The target is Replication factor A protein 3 from Gymnopilus dilepis.

Target sequence: MSQVQSLEKSTRVNASMLPLFKGKMVRLTGKVVQVDKENGVFIVEASDGGQVAVLDNKNVTVKDPIVEVIGKVIEDNCISMATCVNMGCDLDLKLVNDVVNLIHDPRFFGKIF

Starting nanobody, numbered sequentially along the chain: QVQLVESGGGLVQAGGSLRLSCAASGRTSSIKLMGWFRQAPGKERDIVAAISISDGSPYYADSVKGRFTISRDNAKNTVYLQMNSLKPEDTAVYYCNAIFRGEDGRSLDTSWGQGTQVTVSS

The predicted pose of the binder on its target:
Amino acid sequence: MSQVQSLEKSTRVNASMLPLFKGKMVRLTGKVVQVDKENGVFIVEASDGGQVAVLDNKNVTVKDPIVEVIGKVIEDNCISMATCVNMGCDLDLKLVNDVVNLIHDPRFFGKIF
Amino acid sequence: QVQLVESGGGLVQAGGSLRLSCAASGRTSSIKLMGWFRQAPGKERDIVAAISISDGSPYYADSVKGRFTISRDNAKNTVYLQMNSLKPEDTAVYYCNAIFRGEDGRSLDTSWGQGTQVTVSS
């Protein structure tokens, strides 16, 4: 129960926002640009174009070109993955980024989202 | 771009200790995170520990928490893995890893050492 609540409280972000969320749980959608399959690290290009390294400490298989990474920010560009959701190959990352920016816009934050 | 050299592996009896070192060279100011992974024969390489270069915050795999400690020196070019209370299941090749910003200033890249063997006898 508490682990599920923690994951549900994670904030959707893009790469530029990660420094503000150091030590916190986030959700980051991106396109997989490098998989080091033997080594448990992969690199994603987030919805704003910024690259993020993901430390995979779980046996979650990355199958799709686009994923949502849920995890703890451990460095400005690094996430320790708690879990990963495969998102297919057709998701419009520019639209995703527009939504992420809207969520964090002070004019709408806390009123709609 | 970033070169990594491990040292400190060897043969040790169960319950013993070893300290691994990893020295980084090259574009060391671009390094964001350094860590240790290990690979036993026939298995995939697993994360062991990592350390944030900006603030020194450590991360540990559950299997090593309380037994292993990752640290770095003040110059930020060398990381250490202190391995205490070693068990036969810790036997593996240990690889140093760095995640760093590429020369284009926008991409991330990874670098790996050649590995150092740790063997824990019962």
């Amino acid at each position: 129960m508490s682990q599920v609540q923690s994951l549900e409280k994670s904030t959707r972000v893009n790469a530029s926002m990660l420094p503000l969320f150091k030590g916190k749980m986030v959700r980051l959608t991106g396109k997989v640009v490098q998989v080091d399959k033997e080594n448990g690290v992969f690199i994603v290009e987030a919805s704003d174009g910024g690259q993020v390294a993901v430390l995979d400490n779980k046996n979650v298989t990355v199958k799709d070109p686009i994923v949502e990474v849920i995890g703890k920010v451990i460095e400005d560009n690094c996430i320790s993955m708690a879990t990963c959701v495969n998102m297919g190959c057709d998701l419009d990352l520019k639209l995703v980024n527009d939504v992420v920016n809207l969520i964090h816009d002070p004019r709408f934050f806390g009123k709609i989202f | 771009q970033v070169q990594l050299v491990e040292s400190g592996g060897g043969l040790v009896q169960a319950g013993g200790s070893l300290r691994l070192s990893c020295a980084a060279s090259g574009r060391t100011s671009s390094i964001k995170l350094m860590g240790w992974f290990r690979q036993a024969p026939g298995k995939e390489r697993d994360i062991v520990a990592a350390i944030s270069i900006s603030d020194g915050s450590p991360y540990y795999a559950d299997s090593v928490k309380g037994r292993f400690t990752i640290s770095r020196d003040n110059a930020k070019n060398t990381v250490y893995l202190q391995m205490n209370s070693l068990k036969p299941e810790d036997t593996a090749v240990y690889y140093c890893n760095a995640i760093f910003r590429g020369e284009d200033g926008r991409s991330l890249d990874t670098s790996w050492g050649q590995g150092t063997q740790v063997t824990v006898s019962s």

Every structure here, and every gain, loss or tie in binding, is a computed estimate rather than a measurement.

Step 1. Is predicted binding better after I99->L/R106->A/D109->S, or not? All three sit in the nanobody's CDR3, where I99 rests against target A53 and C78, while R106 and D109 only graze target Q51 and Q34, respectively.

Result: Not. It's predicted to be far worse, and the variant cannot be placed reliably on the target. Leucine branches farther from the backbone than isoleucine and may fit the patch poorly, but any of the edits could be responsible. The starting design remains the current lead.

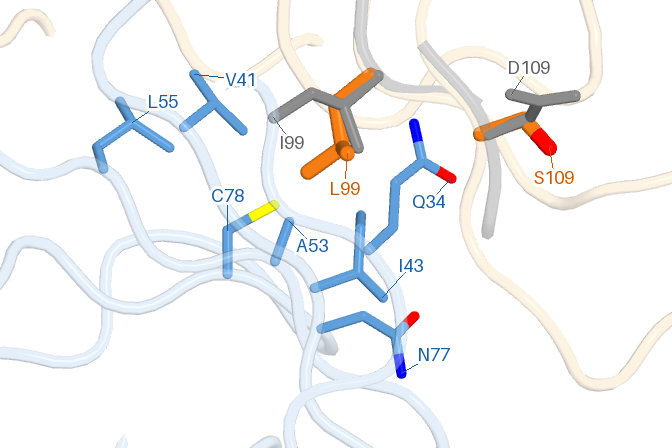
I99->L and D109->S laid onto the earlier design's pose, with old side chains in gray, new ones in orange and target residues, including Q34, A53 and C78, in blue. In every panel, a dashed line is a polar contact in that particular model; the text counts only contacts that most of the models share.

Step 2. How would you describe the predicted impact of T110->F on binding? This CDR3 threonine just brushes target Q34, D36, V41 and I43.

Result: Negligible, most likely. The phenylalanine ring settles against those same residues, and binder R106 gains a hydrogen bond to the backbone of target G49. There is evidently room for a ring, but filling it brings no clear benefit, and the edit is dropped.

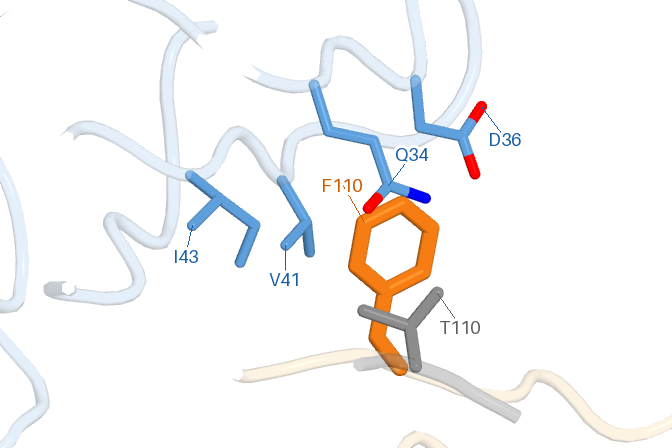
T110->F beside target Q34, D36, V41 and I43.

Step 3. With I53->A, is modelled binding tightened or loosened? The isoleucine, in CDR2, makes only glancing contact with target E75.

Result: Tightened, by the look of the model. The alanine is just as marginal a contact, while over in CDR3, binder R106 gains a salt bridge to target E45. Shedding a bulky, greasy side chain may help CDR2 settle beside a charged surface, though the local contacts don't show why. This variant becomes the current lead.

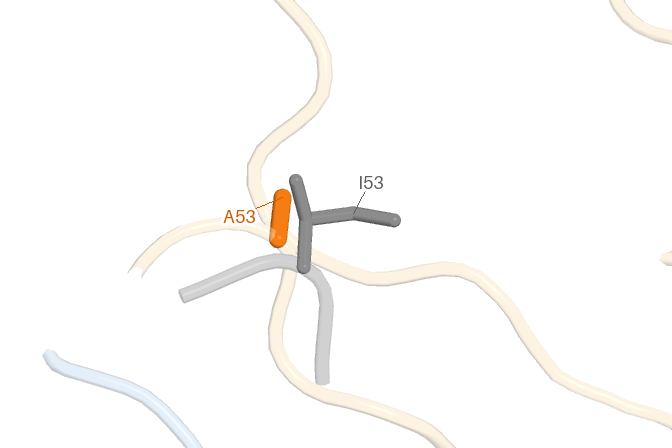
I53->A, with no target residue close enough to be drawn.

Step 4. Up, down, or flat: predicted binding after R106->V? In the current lead, this CDR3 arginine pairs with target E45.

Result: Down, in the prediction. Valine is short and uncharged, and it makes no lasting contact with the target. Losing the salt bridge with nothing in return is the likely cost, so the arginine stays.

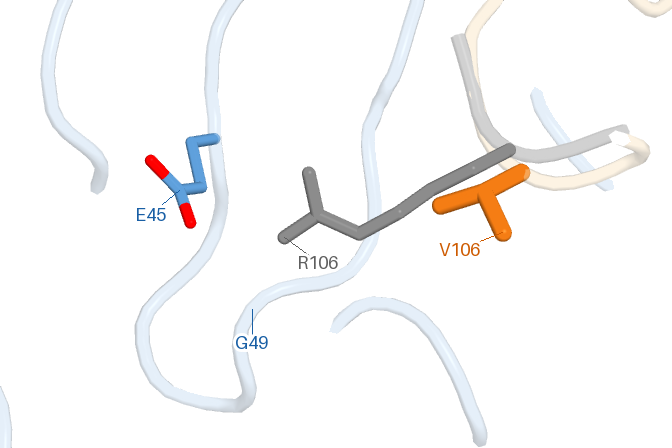
R106->V with target E45 and G49.

Step 5. Is the S54->D/Y59->G/R106->E variant predicted to be a weaker or stronger partner? In CDR2, S54 hydrogen-bonds to target E75, and Y59 lies against target I74 and S80, also hydrogen-bonding to the latter. Binder R106 has its salt bridge to target E45.

Result: Much weaker, it appears, with no dependable bound structure predicted. Two of the edits put negative charges where target glutamates were the partners, and the third removes a ring altogether. Each could plausibly hurt, and none is kept.

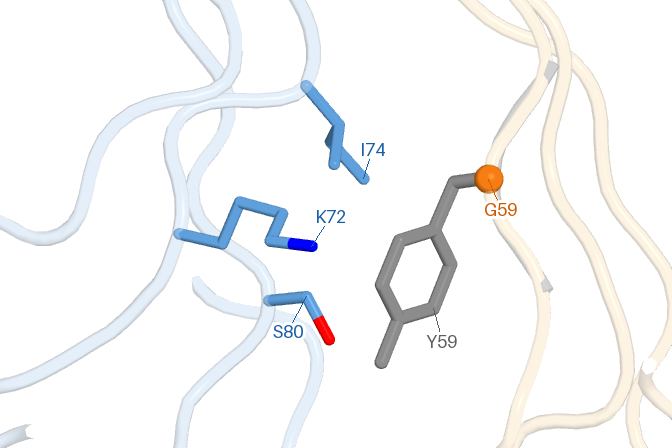
Y59->G laid onto the earlier design's pose, near target K72, I74 and S80.

Step 6. What is the best estimate: does T110->Y strengthen, weaken or preserve binding? In the current lead, the CDR3 threonine hydrogen-bonds to target D36.

Result: Strengthens, by this estimate. Tyrosine covers target Q34, D36, V41 and I43, and hydrogen-bonds to Q34 and the backbone of D36. That apparently outweighs the loss of the salt bridge between binder R106 and target E45.

Phenylalanine covered the same patch in step 2 without a gain, albeit in a slightly different design. The hydroxyl is therefore the likely difference: this partly greasy, partly polar site seems to suit a ring that can also hydrogen-bond. Y110 joins I53->A in the current lead.

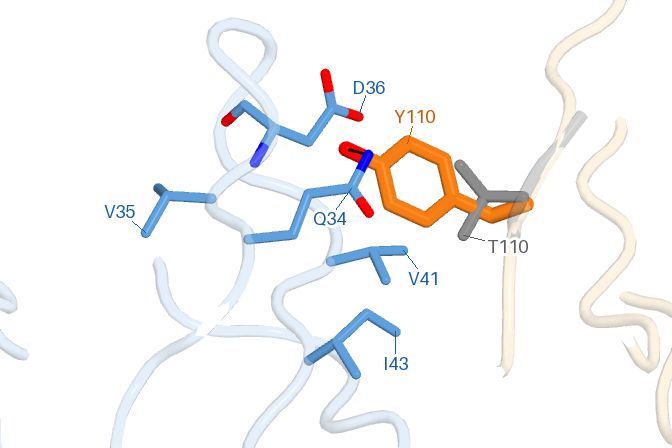
T110->Y among target Q34, V35, D36, V41 and I43.

Step 7. Does L33->F improve predicted binding, or not? This CDR1 leucine nestles against target I74 and C78.

Result: It doesn't. The prediction is far worse, and no convincing complex emerges. Since this is a lone edit, the lesson is fairly direct: being hydrophobic is not enough here. The larger, rigid ring probably crowds a space that leucine fits, and the leucine is retained.

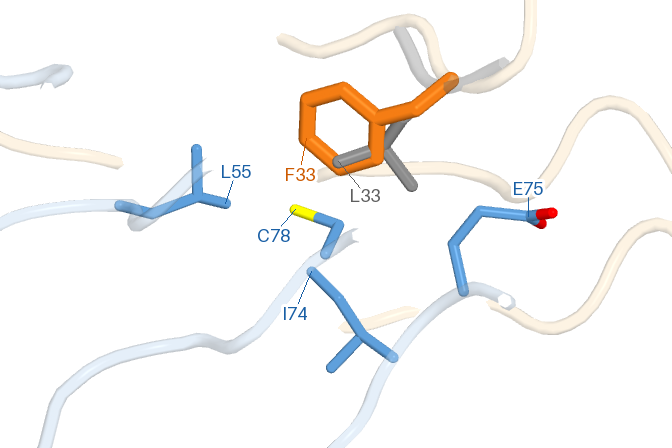
L33->F near target L55, I74, E75 and C78.

Step 8. What impact is S54->N/I99->L/Y110->I expected to have? Binder S54 hydrogen-bonds to target K22 and E75, and binder I99 sits against target A53, L55 and C78. Binder Y110 covers the patch around target V41, with hydrogen bonds to Q34 and D36.

Result: Strongly negative, most likely, and the model finds no trustworthy way to dock the variant. Isoleucine cannot supply tyrosine's hydrogen bonds, and the other edits reshape side chains already in close contact. The blame can't be divided, and the current lead stands.

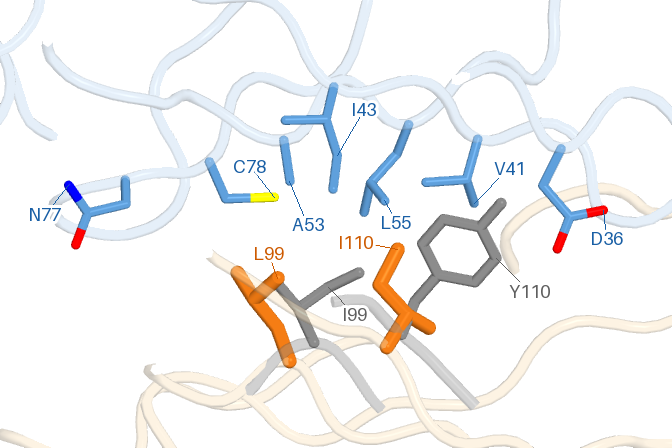
Y110->I and I99->L with target residues including D36, V41, I43, A53 and C78.

Step 9. Does Y59->H/I99->D/L108->Y tighten or loosen the predicted grip? Binder Y59 touches target K72, I74 and S80, hydrogen-bonding to S80, and binder I99 meets target A53, L55 and C78. In CDR3, L108 lies along target Q51, V52, A53 and N77, with a backbone hydrogen bond to Q51.

Result: Loosened greatly, by the look of the prediction, which leaves the binding mode uncertain. Burying aspartate's charge in a hydrophobic patch is the obvious suspect, although tyrosine at 108 might also be too large. The set is discarded.

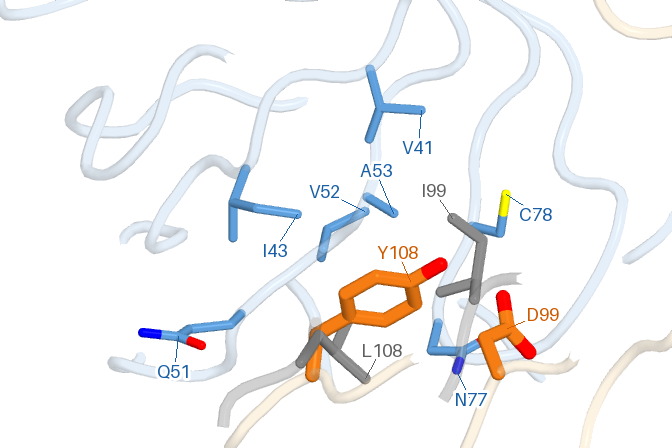
L108->Y and I99->D with target residues including Q51, V52, A53, N77 and C78.

Step 10. Up, down, or flat: modelled binding after Y59->H/R101->L/E103->Y? Binder Y59 still contacts target K72, I74 and S80. In CDR3, R101 skims target N77, and E103 has no regular partner on the target.

Result: Up, in the model. Histidine, a smaller polar ring, gives up target K72 but keeps the contact with I74 and the hydrogen bond to S80. Neither L101 nor Y103 engages the target consistently, so the contacts don't explain the gain, and no single edit can claim it. Histidine can evidently be accommodated, which points suspicion in step 9 toward the other two edits. All three changes enter the current lead.

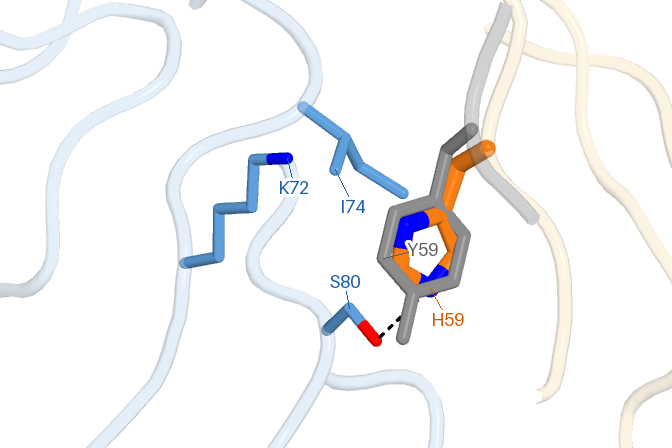
Y59->H next to target K72, I74 and S80.

Step 11. Should we expect S52->N/S57->F/N97->Y to make a weaker or stronger partner? In CDR2, S52 hydrogen-bonds to target K22 and E75, and S57 lightly touches K22. At the base of CDR3, N97 grazes target V41.

Result: Far weaker, it appears, with no reliable placement predicted. Every edit adds bulk, which may disrupt the close polar contacts around target K22 and E75 or crowd V41. The current lead is unchanged.

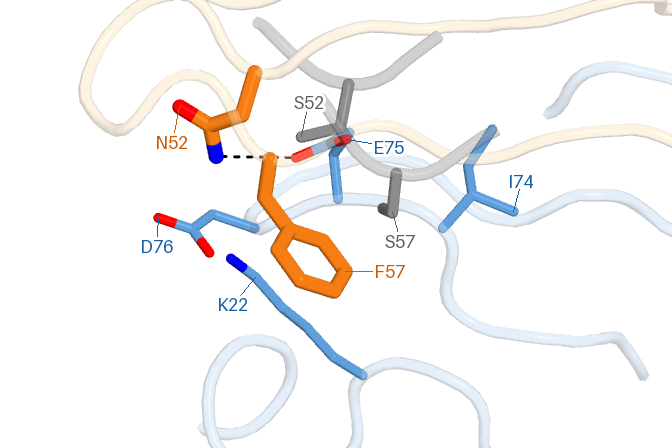
S52->N and S57->F near target K22, I74, E75 and D76.

Step 12. Is I99->L/D109->E/Y110->L estimated to strengthen, weaken or preserve binding? Within CDR3, I99 now contacts target V41, A53 and C78, and D109 brushes target Q34 and I43. Y110 holds its hydrogen-bonded position over target Q34, D36, V41 and I43.

Result: Weakens it greatly, by this estimate. Binder L110 reaches only target V41 and makes no hydrogen bonds, L99 loses V41, and E109 finds no steady partner. Binder L33 and F37 also come away from target L55, and gains at binder R45 and R106 don't compensate. The lost tyrosine is a plausible cause, but I99->L has also appeared only in poorly performing combinations. Nothing is carried forward.

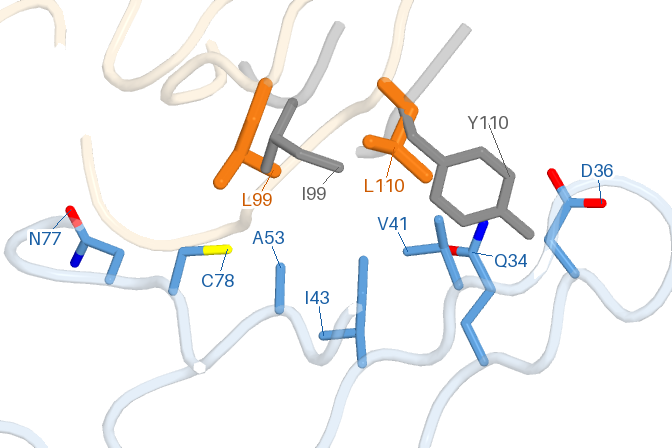
Y110->L and I99->L with target residues including Q34, D36, V41, A53 and C78.

Step 13. Is predicted binding better after H59->Y/R106->Y/Y110->F, or not? Binder H59 contacts target I74 and S80, and R106 now has no stable target contact. Binder Y110 hydrogen-bonds to target Q34 and D36 while covering V41 and I43.

Result: No, it's predicted to be far worse. The restored Y59 makes the same contacts as histidine, and Y106 merely grazes target Q51. Binder F110 covers the usual patch but lacks tyrosine's hydrogen bonds, although binder D109 picks one up with target Q34. This fits a role for the hydroxyl without isolating it, and the current lead holds.

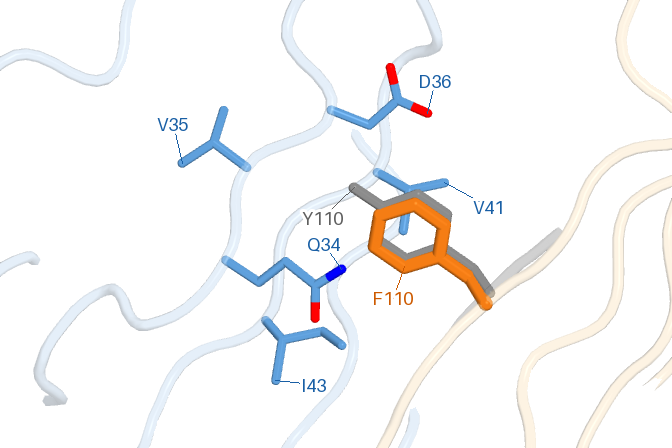
Y110->F among target Q34, V35, D36, V41 and I43.

Step 14. How would you describe the computed impact of L108->M? This CDR3 leucine rests on target Q51, V52, A53 and N77, and its backbone hydrogen-bonds to Q51.

Result: Negligible, most likely. Methionine keeps the backbone bond and the contacts with target Q51 and N77, trading V52 and A53 for I43. Binder K32 slips off target N77. A flexible hydrophobic chain seems an even swap here, and leucine stays.

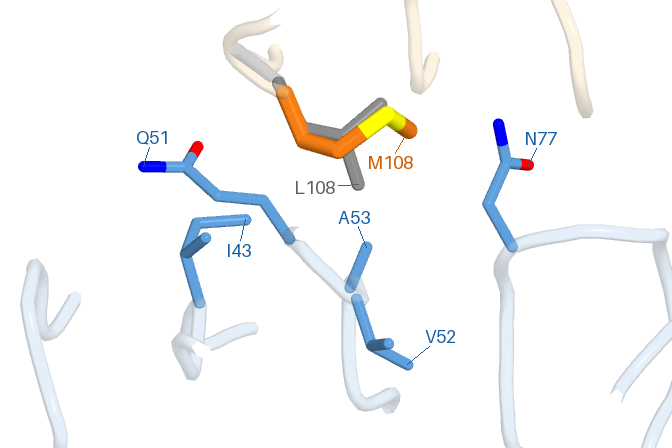
L108->M with target I43, Q51, V52, A53 and N77.

Step 15. With S54->G/N97->G/Y110->F, is the modelled interaction tightened or loosened? Binder S54 hydrogen-bonds to target K22 and E75, and N97 grazes target V41. Binder Y110 spans the patch from target Q34 and D36 to V41 and I43.

Result: Loosened a great deal, by the look of the model. Binder G54 loses the serine's hydrogen bonds, G97 has no consistent contact, and F110 shifts onto target V41, F42 and I43. Binder D55 also ends up near the like-charged target E75. Both polar anchors are weakened together, which probably accounts for the fall, and the edits are dropped.

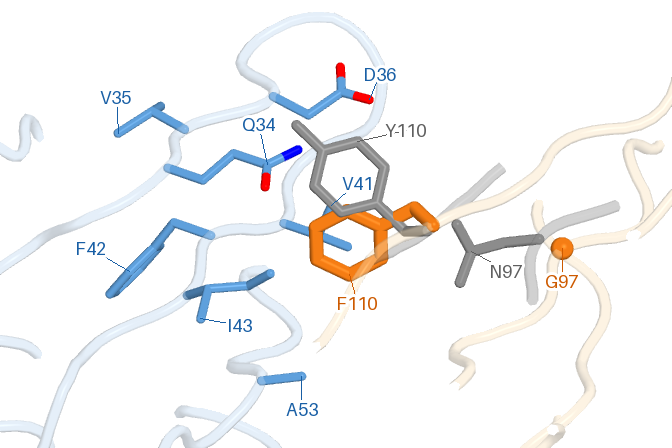
Y110->F and N97->G with target residues including Q34, D36, V41, F42 and I43.

Step 16. Up, down, or flat: computed binding after K32->F? This CDR1 lysine leans against target N77.

Result: Down, as computed. Phenylalanine touches the same residue, so the contacts offer no explanation. A flexible, positive side chain may simply suit this polar edge, near target E75, better than a greasy ring does. The lysine is kept.

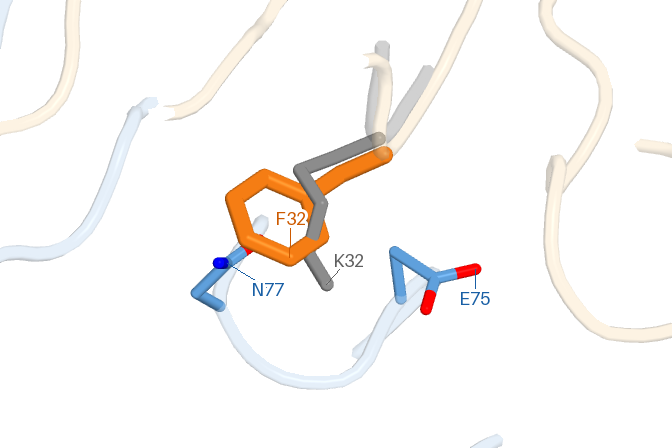
K32->F near target E75 and N77.

Step 17. Is A50->R/S57->T/Y110->S a weaker or stronger partner in the prediction? In CDR2, A50 just reaches target L55 and I74, and S57 brushes target K22. Binder Y110 makes its ring contacts and its hydrogen bonds to target Q34 and D36.

Result: Much weaker, it appears, and the modelled nanobody shifts on the target. Binder R50 hydrogen-bonds to target N39 and lies against L55, while T57 loses touch and S110 only skims target D36 and N39. Framework residue F37 is displaced from target G40 and L55. The long arginine may force the move just as the tyrosine anchor disappears. These edits are not kept.

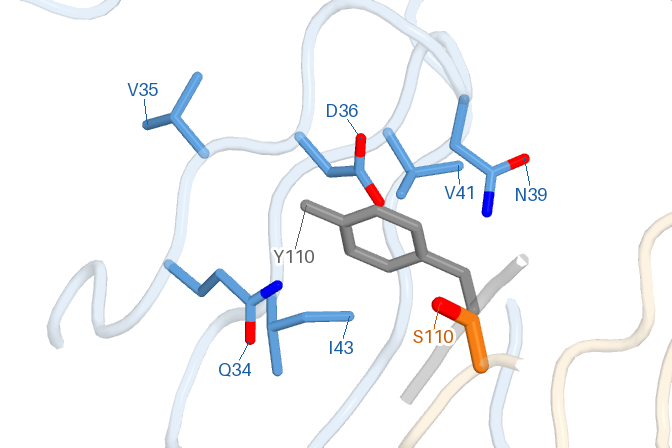
Y110->S with target residues including Q34, D36, N39, V41 and I43.

The best design overall is the one from step 10, carrying I53->A/Y59->H/R101->L/E103->Y/T110->Y. It is predicted to bind far better than the starting nanobody, with a confidently modelled interface.

Final sequence: QVQLVESGGGLVQAGGSLRLSCAASGRTSSIKLMGWFRQAPGKERDIVAAISASDGSPHYADSVKGRFTISRDNAKNTVYLQMNSLKPEDTAVYYCNAIFLGYDGRSLDYSWGQGTQVTVSS

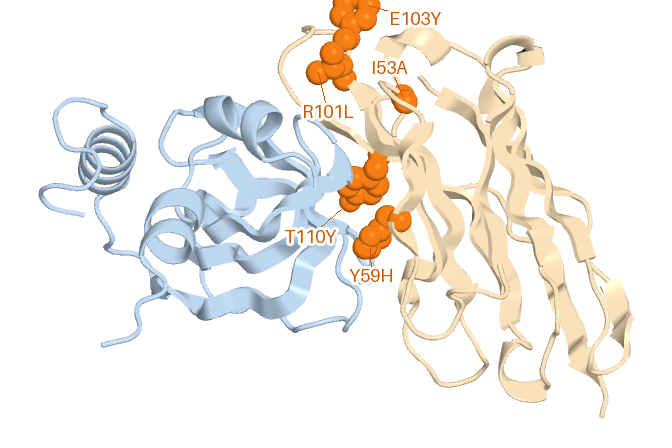
The whole final complex, with the target in pale blue, the binder in pale orange and side chains that differ from the start as orange spheres.

So what does this target want? The predictions favor a fitted hydrophobic center: binder L33 against target L55, I74 and C78, I99 against target V41, A53 and C78, and leucine or methionine at binder 108, with its backbone bonded to target Q51. Framework residues F37, R45, I47 and W112, never edited, complete the modelled interface around target D36, E38, G40, V41 and L55.

Around that center, the predictions favor polar anchors. The clearest is tyrosine at binder 110, covering target V41 and I43 while hydrogen-bonding to Q34 and D36. In CDR2, they favor small hydrogen-bonding S52 and S54, alongside negatively charged D55, facing target K22 and E75. Alanine beats isoleucine at binder 53, and a polar ring at binder 59 serves target I74 and S80. H59, L101 and Y103 are supported only as a group.

The predictions argue against phenylalanine at binder 32 or 33, and against giving up R106 where it pairs with target E45. With less certainty, because those edits came in combinations, they also discourage replacing I99 or Y110, altering the serines at binder 52 and 54, putting a long side chain at binder 50, and pointing acidic residues at the target's glutamates.